Mutational study of a minibinder against a catfish HSR domain

The surface covered by the binder was a largely helical face of an HSR domain-containing protein from Siluroidei, together with part of that protein's N-terminal segment. Aromatic and aliphatic side chains formed its centre, and charged residues lined its edges. All structures and effects reported here came from computational prediction, not measurement, and real binding may differ.

Target sequence: MDFPTDEELIRFLHRKKTEISSYIEEPLTFLNQLRDHDLVSENLYQKVIRMKNKDRRQKGVYDILDWVENKQGHRVKLFWSCVFQDHILQKYPRLRVLQKRLLDGSFRISARLIKAEEPTINTEVQRKEKNQEQEKVT

Starting design, a minibinder of 71 residues: QSPYLSEDAQAMVELMENMLRYMKRSGDYSPAEIRRFRRYFRRYLRREYGGANAAAADEDEDEEEEEEEAQ

Co-folded model of the target and the binder:
Amino acid sequence: MDFPTDEELIRFLHRKKTEISSYIEEPLTFLNQLRDHDLVSENLYQKVIRMKNKDRRQKGVYDILDWVENKQGHRVKLFWSCVFQDHILQKYPRLRVLQKRLLDGSFRISARLIKAEEPTINTEVQRKEKNQEQEKVT
Amino acid sequence: QSPYLSEDAQAMVELMENMLRYMKRSGDYSPAEIRRFRRYFRRYLRREYGGANAAAADEDEDEEEEEEEAQ
Repeated sequence: MDFPTDEELIRFLHRKKTEISSYIEEPLTFLNQLRDHDLVSENLYQKVIRMKNKDRRQKGVYDILDWVENKQGHRVKLFWSCVFQDHILQKYPRLRVLQKRLLDGSFRISARLIKAEEPTINTEVQRKEKNQEQEKVT
Repeated sequence: QSPYLSEDAQAMVELMENMLRYMKRSGDYSPAEIRRFRRYFRRYLRREYGGANAAAADEDEDEEEEEEEAQ
């Protein structure tokens, strides 16, 4: 129930720029996705796609993510919607870790005791599903 | 497709659909949990973006009390 707020999504991007850039070895598809939504400036896009050196391209992707954080942060939902498209996740499967962390709330090391997001909406169903899952495993 | 939603709302809809797809593919979520999550998102979209019309599914009637309190 506890989908991240915009500030939480920006903070997640801020902390994950290096991790994301390391997952995106051949960035053309990723960068074209961002370009299709105007999430990257044309100048920066052209600079990065012309880089031949692998390490420079990874740094270029990092710089684009930094640009998104600082210049397009008001569109952070759009950014993450682009990252989690099926064709992106198929090409860059390690990004699925980020999707999981956002969905299950593990991106927060939240000391909030009332983890109100112990999915209140699913508490009863989650308990029944857990019992069913245990039975199948056993 | 809903061309009249704001960009932010459209992105949220896509994120919600991606999350539902993940839940279905992972096998860690029952169909009932997936339906409840969809209802949660429908209420979220109504509260945050539309007010007027989030009438895609009726299964939220039972949970209207909780939604009102959570506000």

The binder's first helix made most of the contacts, running from the target's Arg75, Lys77 and Leu78, past Phe3, Trp80 and Phe84, to Gln99, Lys100 and Leu103. Each trial introduced mutations into the parent, meaning the best design so far, and was compared with it.

(1) The first trial combined A11V and Y40N, and the variant was a far poorer predicted binder, with no reliable placement on the target. The binder's Ala11, in the first helix, had rested against the target's Lys77 and Leu78, whereas Tyr40, in the second helix, only grazed the target's N-terminus. A branched valine may have crowded a space suited to a methyl group, but the two mutations were not tested separately.

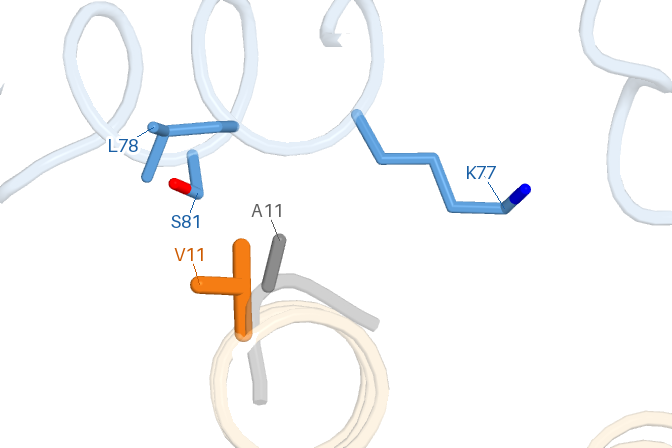
A11V beside the target's Lys77, Leu78 and Ser81, with the variant overlaid on the parent's pose; in the close-ups the old side chain is gray, the new one orange and the target's residues blue. The close-ups each come from a single predicted structure, whose polar contacts are dashed; the text goes by what most predictions agree on, which may be fewer bonds.

(2) E14D, in the first helix, left predicted binding essentially unchanged. The binder's Glu14 had hydrogen-bonded to the target's Gln85, while the shorter aspartate merely brushed Ser81. That hydrogen bond therefore appeared dispensable, and the parent was retained.

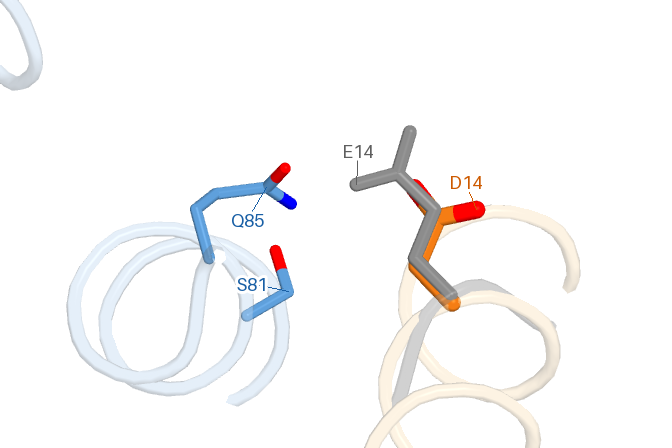
E14D with the target's Ser81 and Gln85.

(3) A32V and Y40I were introduced together in the second helix, and the variant was expected to bind about as well as the parent. Binder position 32 had no stable contact in either form, but Ile40 settled against the target's Asp2 and Phe107. The binder shifted, bringing its Met16 and Phe37 onto the target's Phe107 and its Tyr29 into a hydrogen bond with the target's Asp104, while its Leu15 lost contact with the target's Lys77. The rearrangement gave no net advantage and was not kept.

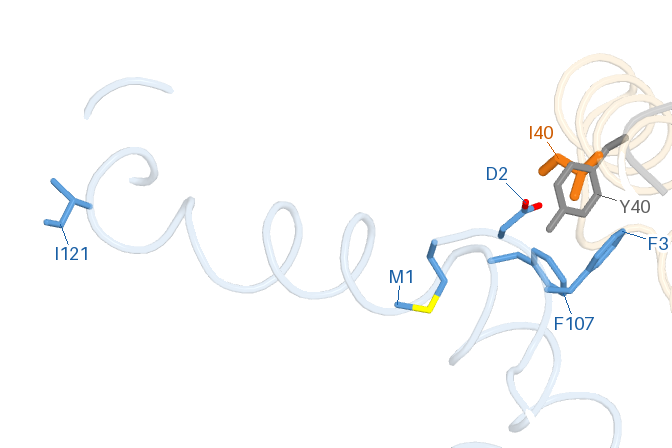
Y40I with the target's Met1, Asp2, Phe3, Phe107 and Ile121.

(4) With R25G, near the end of the first helix, predicted binding stayed about the same. Glycine removed the salt bridge from the binder's Arg25 to the target's Asp86 and put nothing in its place. The bridge may have been redundant, since the binder's Arg21 paired with the same aspartate in the parent, which remained in place.

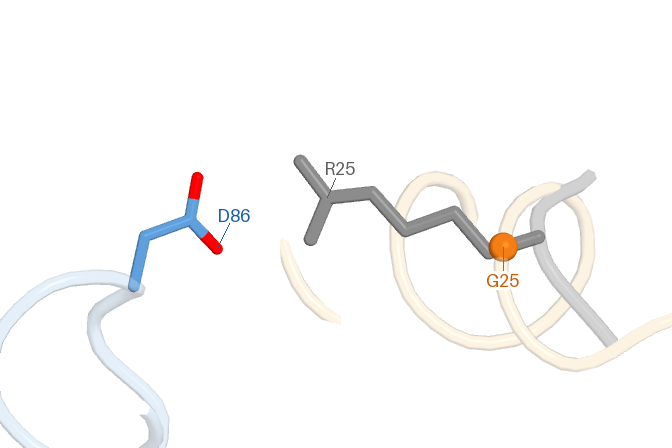
R25G with the target's Asp86.

(5) Y22R was predicted to diminish binding severely, and no dependable complex was obtained. The ring of the binder's Tyr22 had lain against the target's Gln99, Lys100 and Leu103. Arginine probably could not reproduce that broad nonpolar contact, and it would also have brought a positive charge close to the target's Lys100.

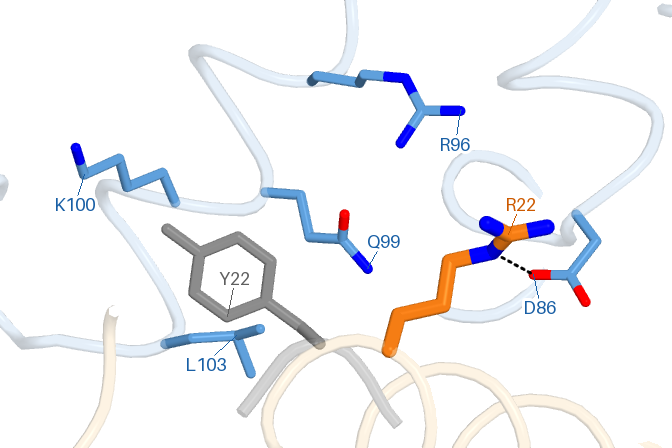
Y22R with the target's Arg96, Gln99, Lys100 and Leu103.

(6) The pair L15Q and R25W gave a much poorer predicted binder that lacked a well-defined pose. The binder's Leu15 had occupied the centre of the site, among the target's Phe3, Lys77, Trp80, Ser81 and Phe84, where a polar amide would be costly to bury. Because trial 4 had shown that Arg25 could be spared, L15Q was the likelier cause, although harm from the bulky tryptophan could not be excluded.

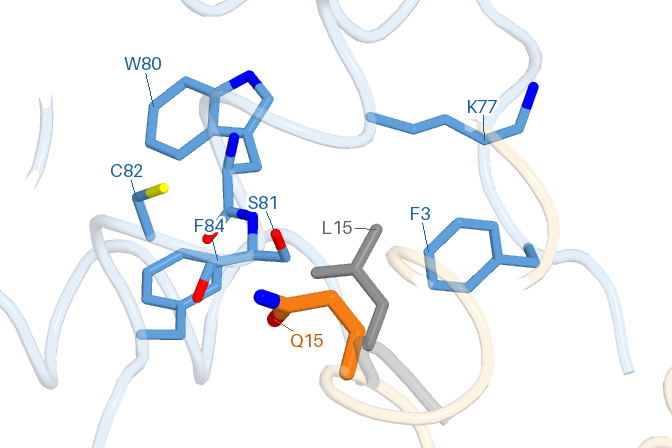
L15Q among the target's Phe3, Lys77, Trp80, Ser81 and Phe84, with the variant overlaid on the parent's pose.

(7) When D8Y was combined with E33S, predicted binding was greatly reduced and the binder could not be placed with certainty. Its Asp8, early in the first helix, had lain against the target's Lys77 and formed a salt bridge with it, despite the like charge of the target's nearby Asp6. The binder's Glu33, in the second helix, had made no lasting contact. Loss of the bridge or the bulk of the ring was thus a plausible explanation, though this trial did not isolate D8Y.

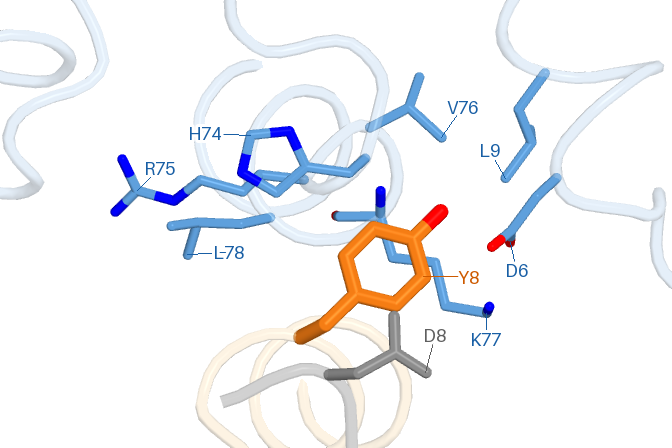
D8Y near the target's Asp6, Arg75 and Lys77, with the variant overlaid on the parent's pose.

(8) The N18D variant was expected to be a far weaker binder, and it yielded no trustworthy pose. The binder's Asn18, midway along the first helix, had hydrogen-bonded to the backbone of the target's Phe84. Aspartate is nearly the same size, but it is charged and its side chain cannot normally donate a hydrogen bond. The result suggested that this position needed a neutral group or a donor.

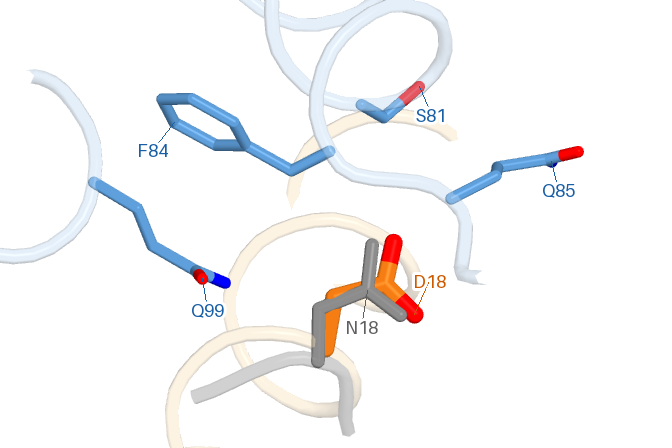
N18D with the target's Ser81, Phe84, Gln85 and Gln99.

(9) E7Y sharply reduced predicted binding, leaving the binder without a credible position on the target. At the start of the first helix, its Glu7 had formed a salt bridge with the target's Arg75 and leaned on Leu78. Tyrosine could offer nonpolar contact but no negative charge, so the ion pair may have helped to anchor this end of the helix.

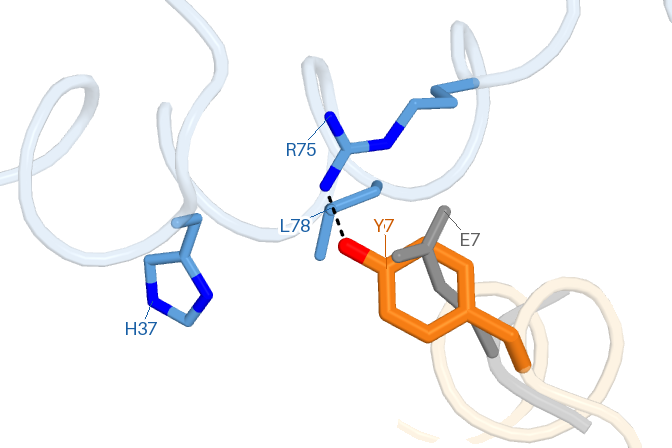
E7Y with the target's His37, Arg75 and Leu78.

(10) Y40M made little difference to predicted binding. Methionine rested on the target's Phe3, where the binder's tyrosine had only skimmed Met1, Asp2 and Phe3. As in trial 3, firmer hydrophobic contact from this position brought no evident benefit, and the starting design remained the parent.

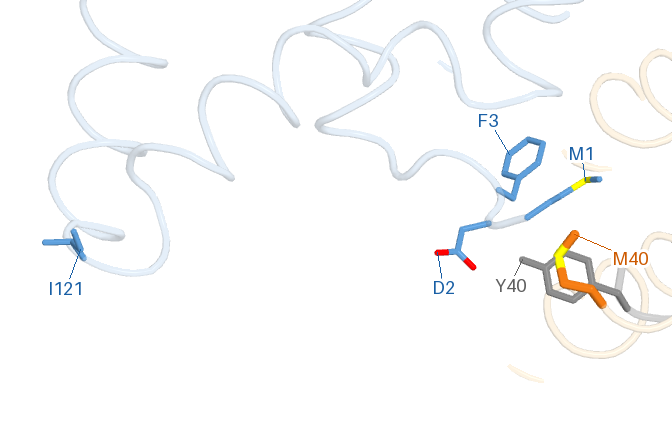
Y40M with the target's Met1, Asp2, Phe3 and Ile121.

(11) N18S was predicted to boost binding, and the variant became the new parent. The binder's Ser18 kept the hydrogen bond to the backbone of the target's Phe84 and added hydrogen bonding to the target's Gln99, including a main-chain interaction. The small hydroxyl side chain probably let the helix engage both parts of the site. Serine and asparagine are both neutral donors, which was consistent with the loss predicted for aspartate in trial 8.

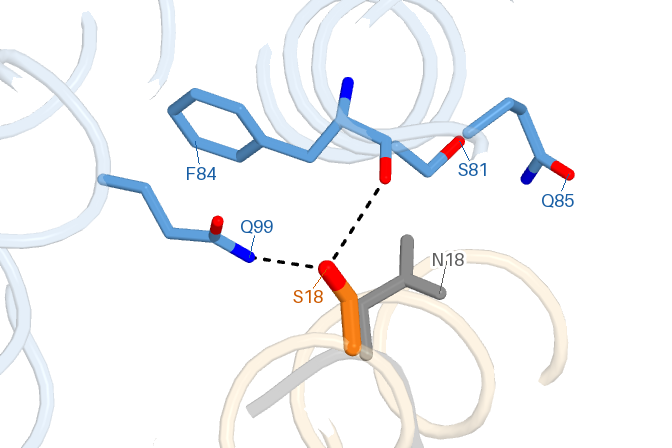
N18S with the target's Ser81, Phe84, Gln85 and Gln99.

(12) M12W and R21Y, both in the first helix, produced a far poorer predicted binder and were discarded. Trp12 kept the methionine's contacts with the target's Phe3 and Lys77 and also reached Pro4, while Tyr21 still touched the target's Asp86 but could not form the arginine's salt bridge. The binder's Ser18, Tyr40 and Tyr44 gained packing against the target's Phe84, Met1 and Phe3, respectively. However, its Glu7 left the target's Leu78, its Leu15 left Phe3, and its Ser18 lost the hydrogen bond to the Phe84 backbone. The large indole may have displaced the helix, but its effect could not be separated from that of the lost charge.

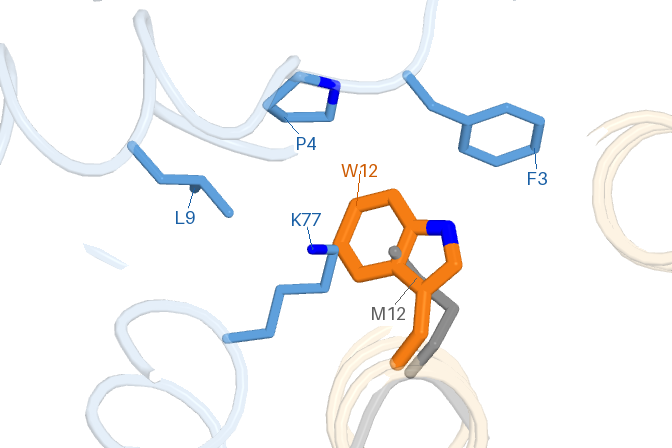
M12W with the target's Phe3, Pro4, Leu9 and Lys77.

(13) With D8W, predicted binding was drastically reduced, and no convincing complex emerged. This time the binder's Asp8, with its salt bridge to the target's Lys77, was the only residue replaced. Together with trial 7, the result indicated that a large aromatic group was unsuitable here, whether through its size or its lack of charge.

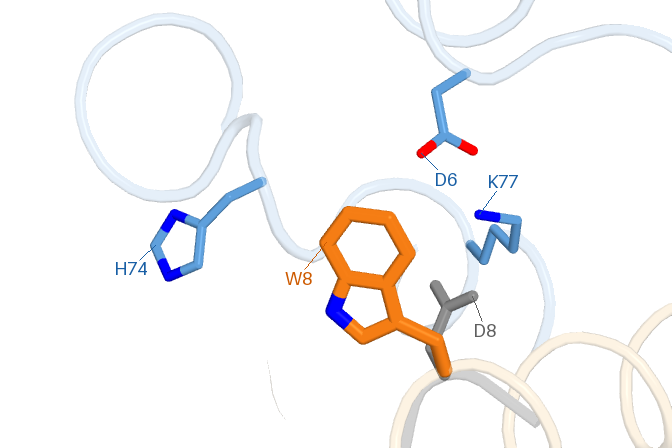
D8W with the target's Asp6, His74 and Lys77.

(14) The variant carrying M12Q and Y22F was a better predicted binder and replaced the parent. The binder's Gln12 preserved the packing against the target's Phe3 and Lys77 and added a hydrogen bond to Lys77. Phe22 retained the ring contacts with the target's Gln99, Lys100 and Leu103, so the tyrosine hydroxyl seemed unnecessary. Elsewhere, the binder's Asp28 gained a salt bridge to the target's Lys100, and its Met19 lost contact with the target's Gln99. The new polar interactions may have accounted for the gain, but neither mutation could be credited alone.

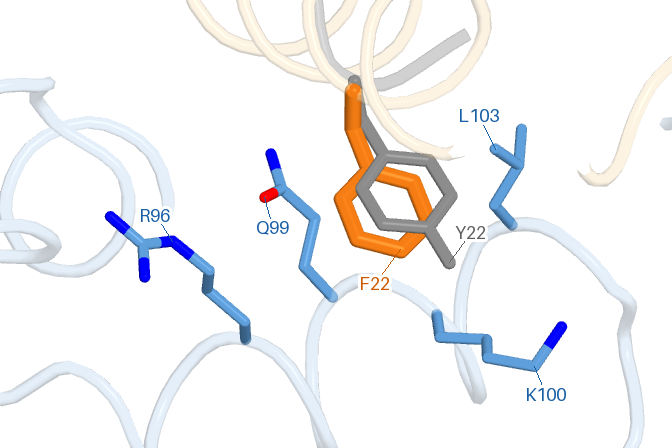
Y22F with the target's Arg96, Gln99, Lys100 and Leu103.

(15) S6T and D58E together had no appreciable effect on predicted binding. Binder position 6 lay in the loop before the first helix and position 58 in the third helix. Neither engaged the target consistently before or after these conservative exchanges, which were not carried forward.

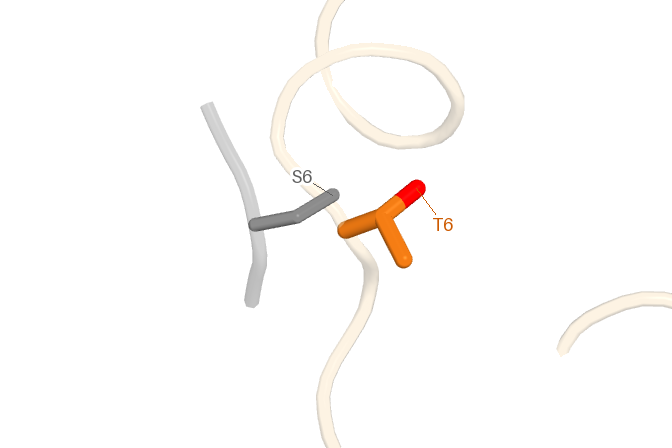
S6T, with no target residue near enough to be shown.

(16) After E61L and E68A, predicted binding was much the same, and the parent was kept. Both mutations removed negative charge from the binder's acidic third helix, at positions that had no persistent contact with the target in either design.

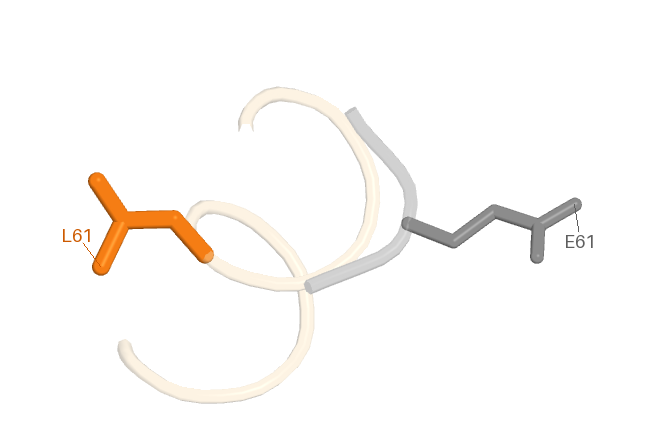
E61L, with the parent overlaid on the variant's pose and no target residue near enough to be shown.

(17) The Y29R variant was expected to be a weaker binder and was set aside. In the parent, Tyr29, in the loop after the first helix, lay against the target's Leu103 and hydrogen-bonded to Asp104. Arginine formed a salt bridge with Asp104 but gave up the leucine contact. An ion pair at the edge of the site apparently did not compensate for the packing of the ring.

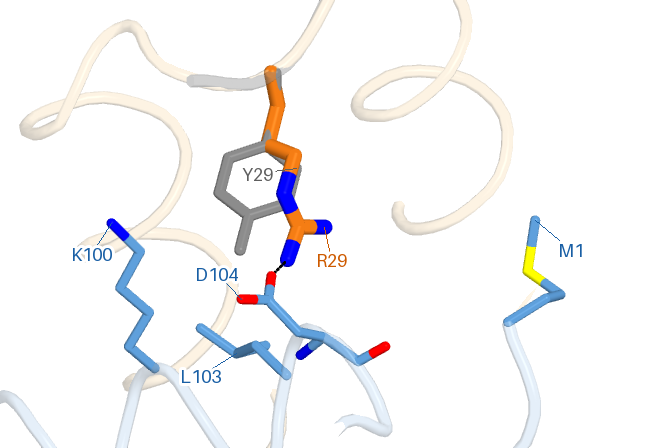
Y29R with the target's Met1, Lys100, Leu103 and Asp104.

(18) E66A left predicted binding practically unchanged and was not adopted. Neither glutamate nor alanine at this position in the binder's third helix made sustained contact with the target.

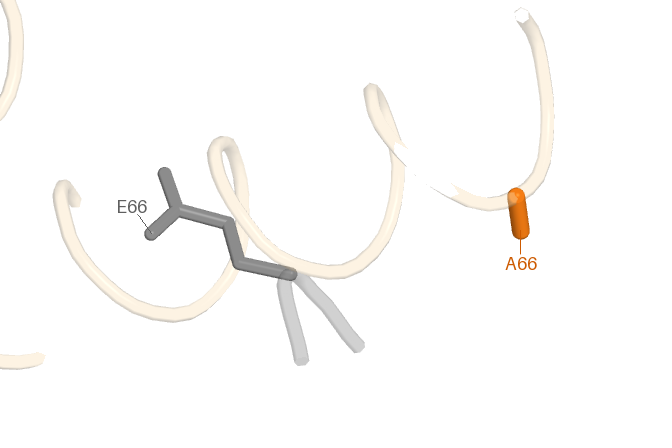
E66A, with the parent overlaid on the variant's pose and no target residue near enough to be shown.

(19) For E63A, predicted binding was comparable to that of the parent, which was retained. This third-helix position stayed out of regular contact with the target. The pose nevertheless shifted, and the binder's Arg36 came to rest on the target's Met1, a movement that the contacts did not explain.

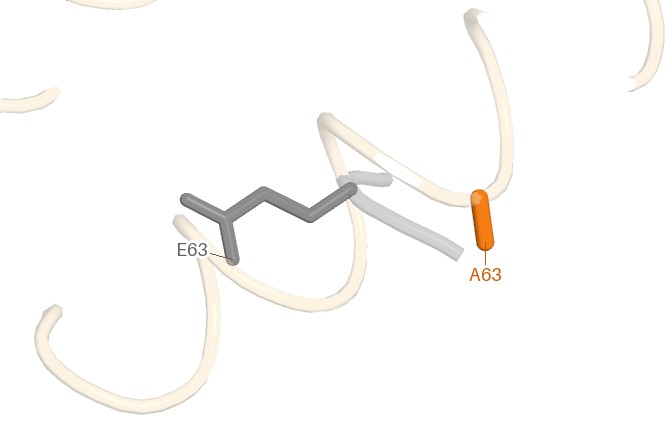
E63A, with the parent overlaid on the variant's pose and no target residue near enough to be shown.

The best design overall was that of trial 14, which carried M12Q, N18S and Y22F. It was a far better predicted binder than the starting design, and its interface was modelled with confidence.

Final design: QSPYLSEDAQAQVELMESMLRFMKRSGDYSPAEIRRFRRYFRRYLRREYGGANAAAADEDEDEEEEEEEAQ

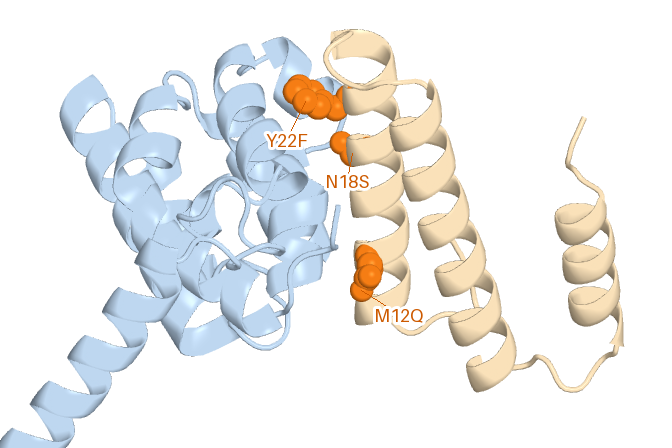
The whole final complex, with the target in pale blue, the binder in pale orange and the side chains that differ from the start as orange spheres.

Taken together, the predictions favored a binder whose first helix combined a hydrophobic centre with well-matched polar groups. The binder's Leu15 sat against the target's Phe3, Trp80 and Phe84, and its Met19 and Met23, which were never varied, covered the target's Leu103. Aromatic rings were preferred to arginine at binder positions 22 and 29, also beside that leucine. Position 18 did best with a small, neutral hydrogen-bond donor between the target's Phe84 and Gln99. At the start of the helix, the predictions favored acidic residues at positions 7 and 8, facing the target's Arg75 and Lys77. The best design also had alanine at 11, glutamine at 12 and arginine at 21, although these positions were only tested in pairs of mutations.

The changes to avoid were aromatic residues at binder positions 7 and 8, aspartate at 18, and arginine at 22 or 29. Less certainly, the predictions also argued against a polar residue at 15, added bulk at 11 or 12, and tyrosine at 21. The hydrogen bond from Glu14 and the salt bridge from Arg25 could each be spared, while other hydrophobic residues at position 40 and mutations in the third helix offered no predicted gain.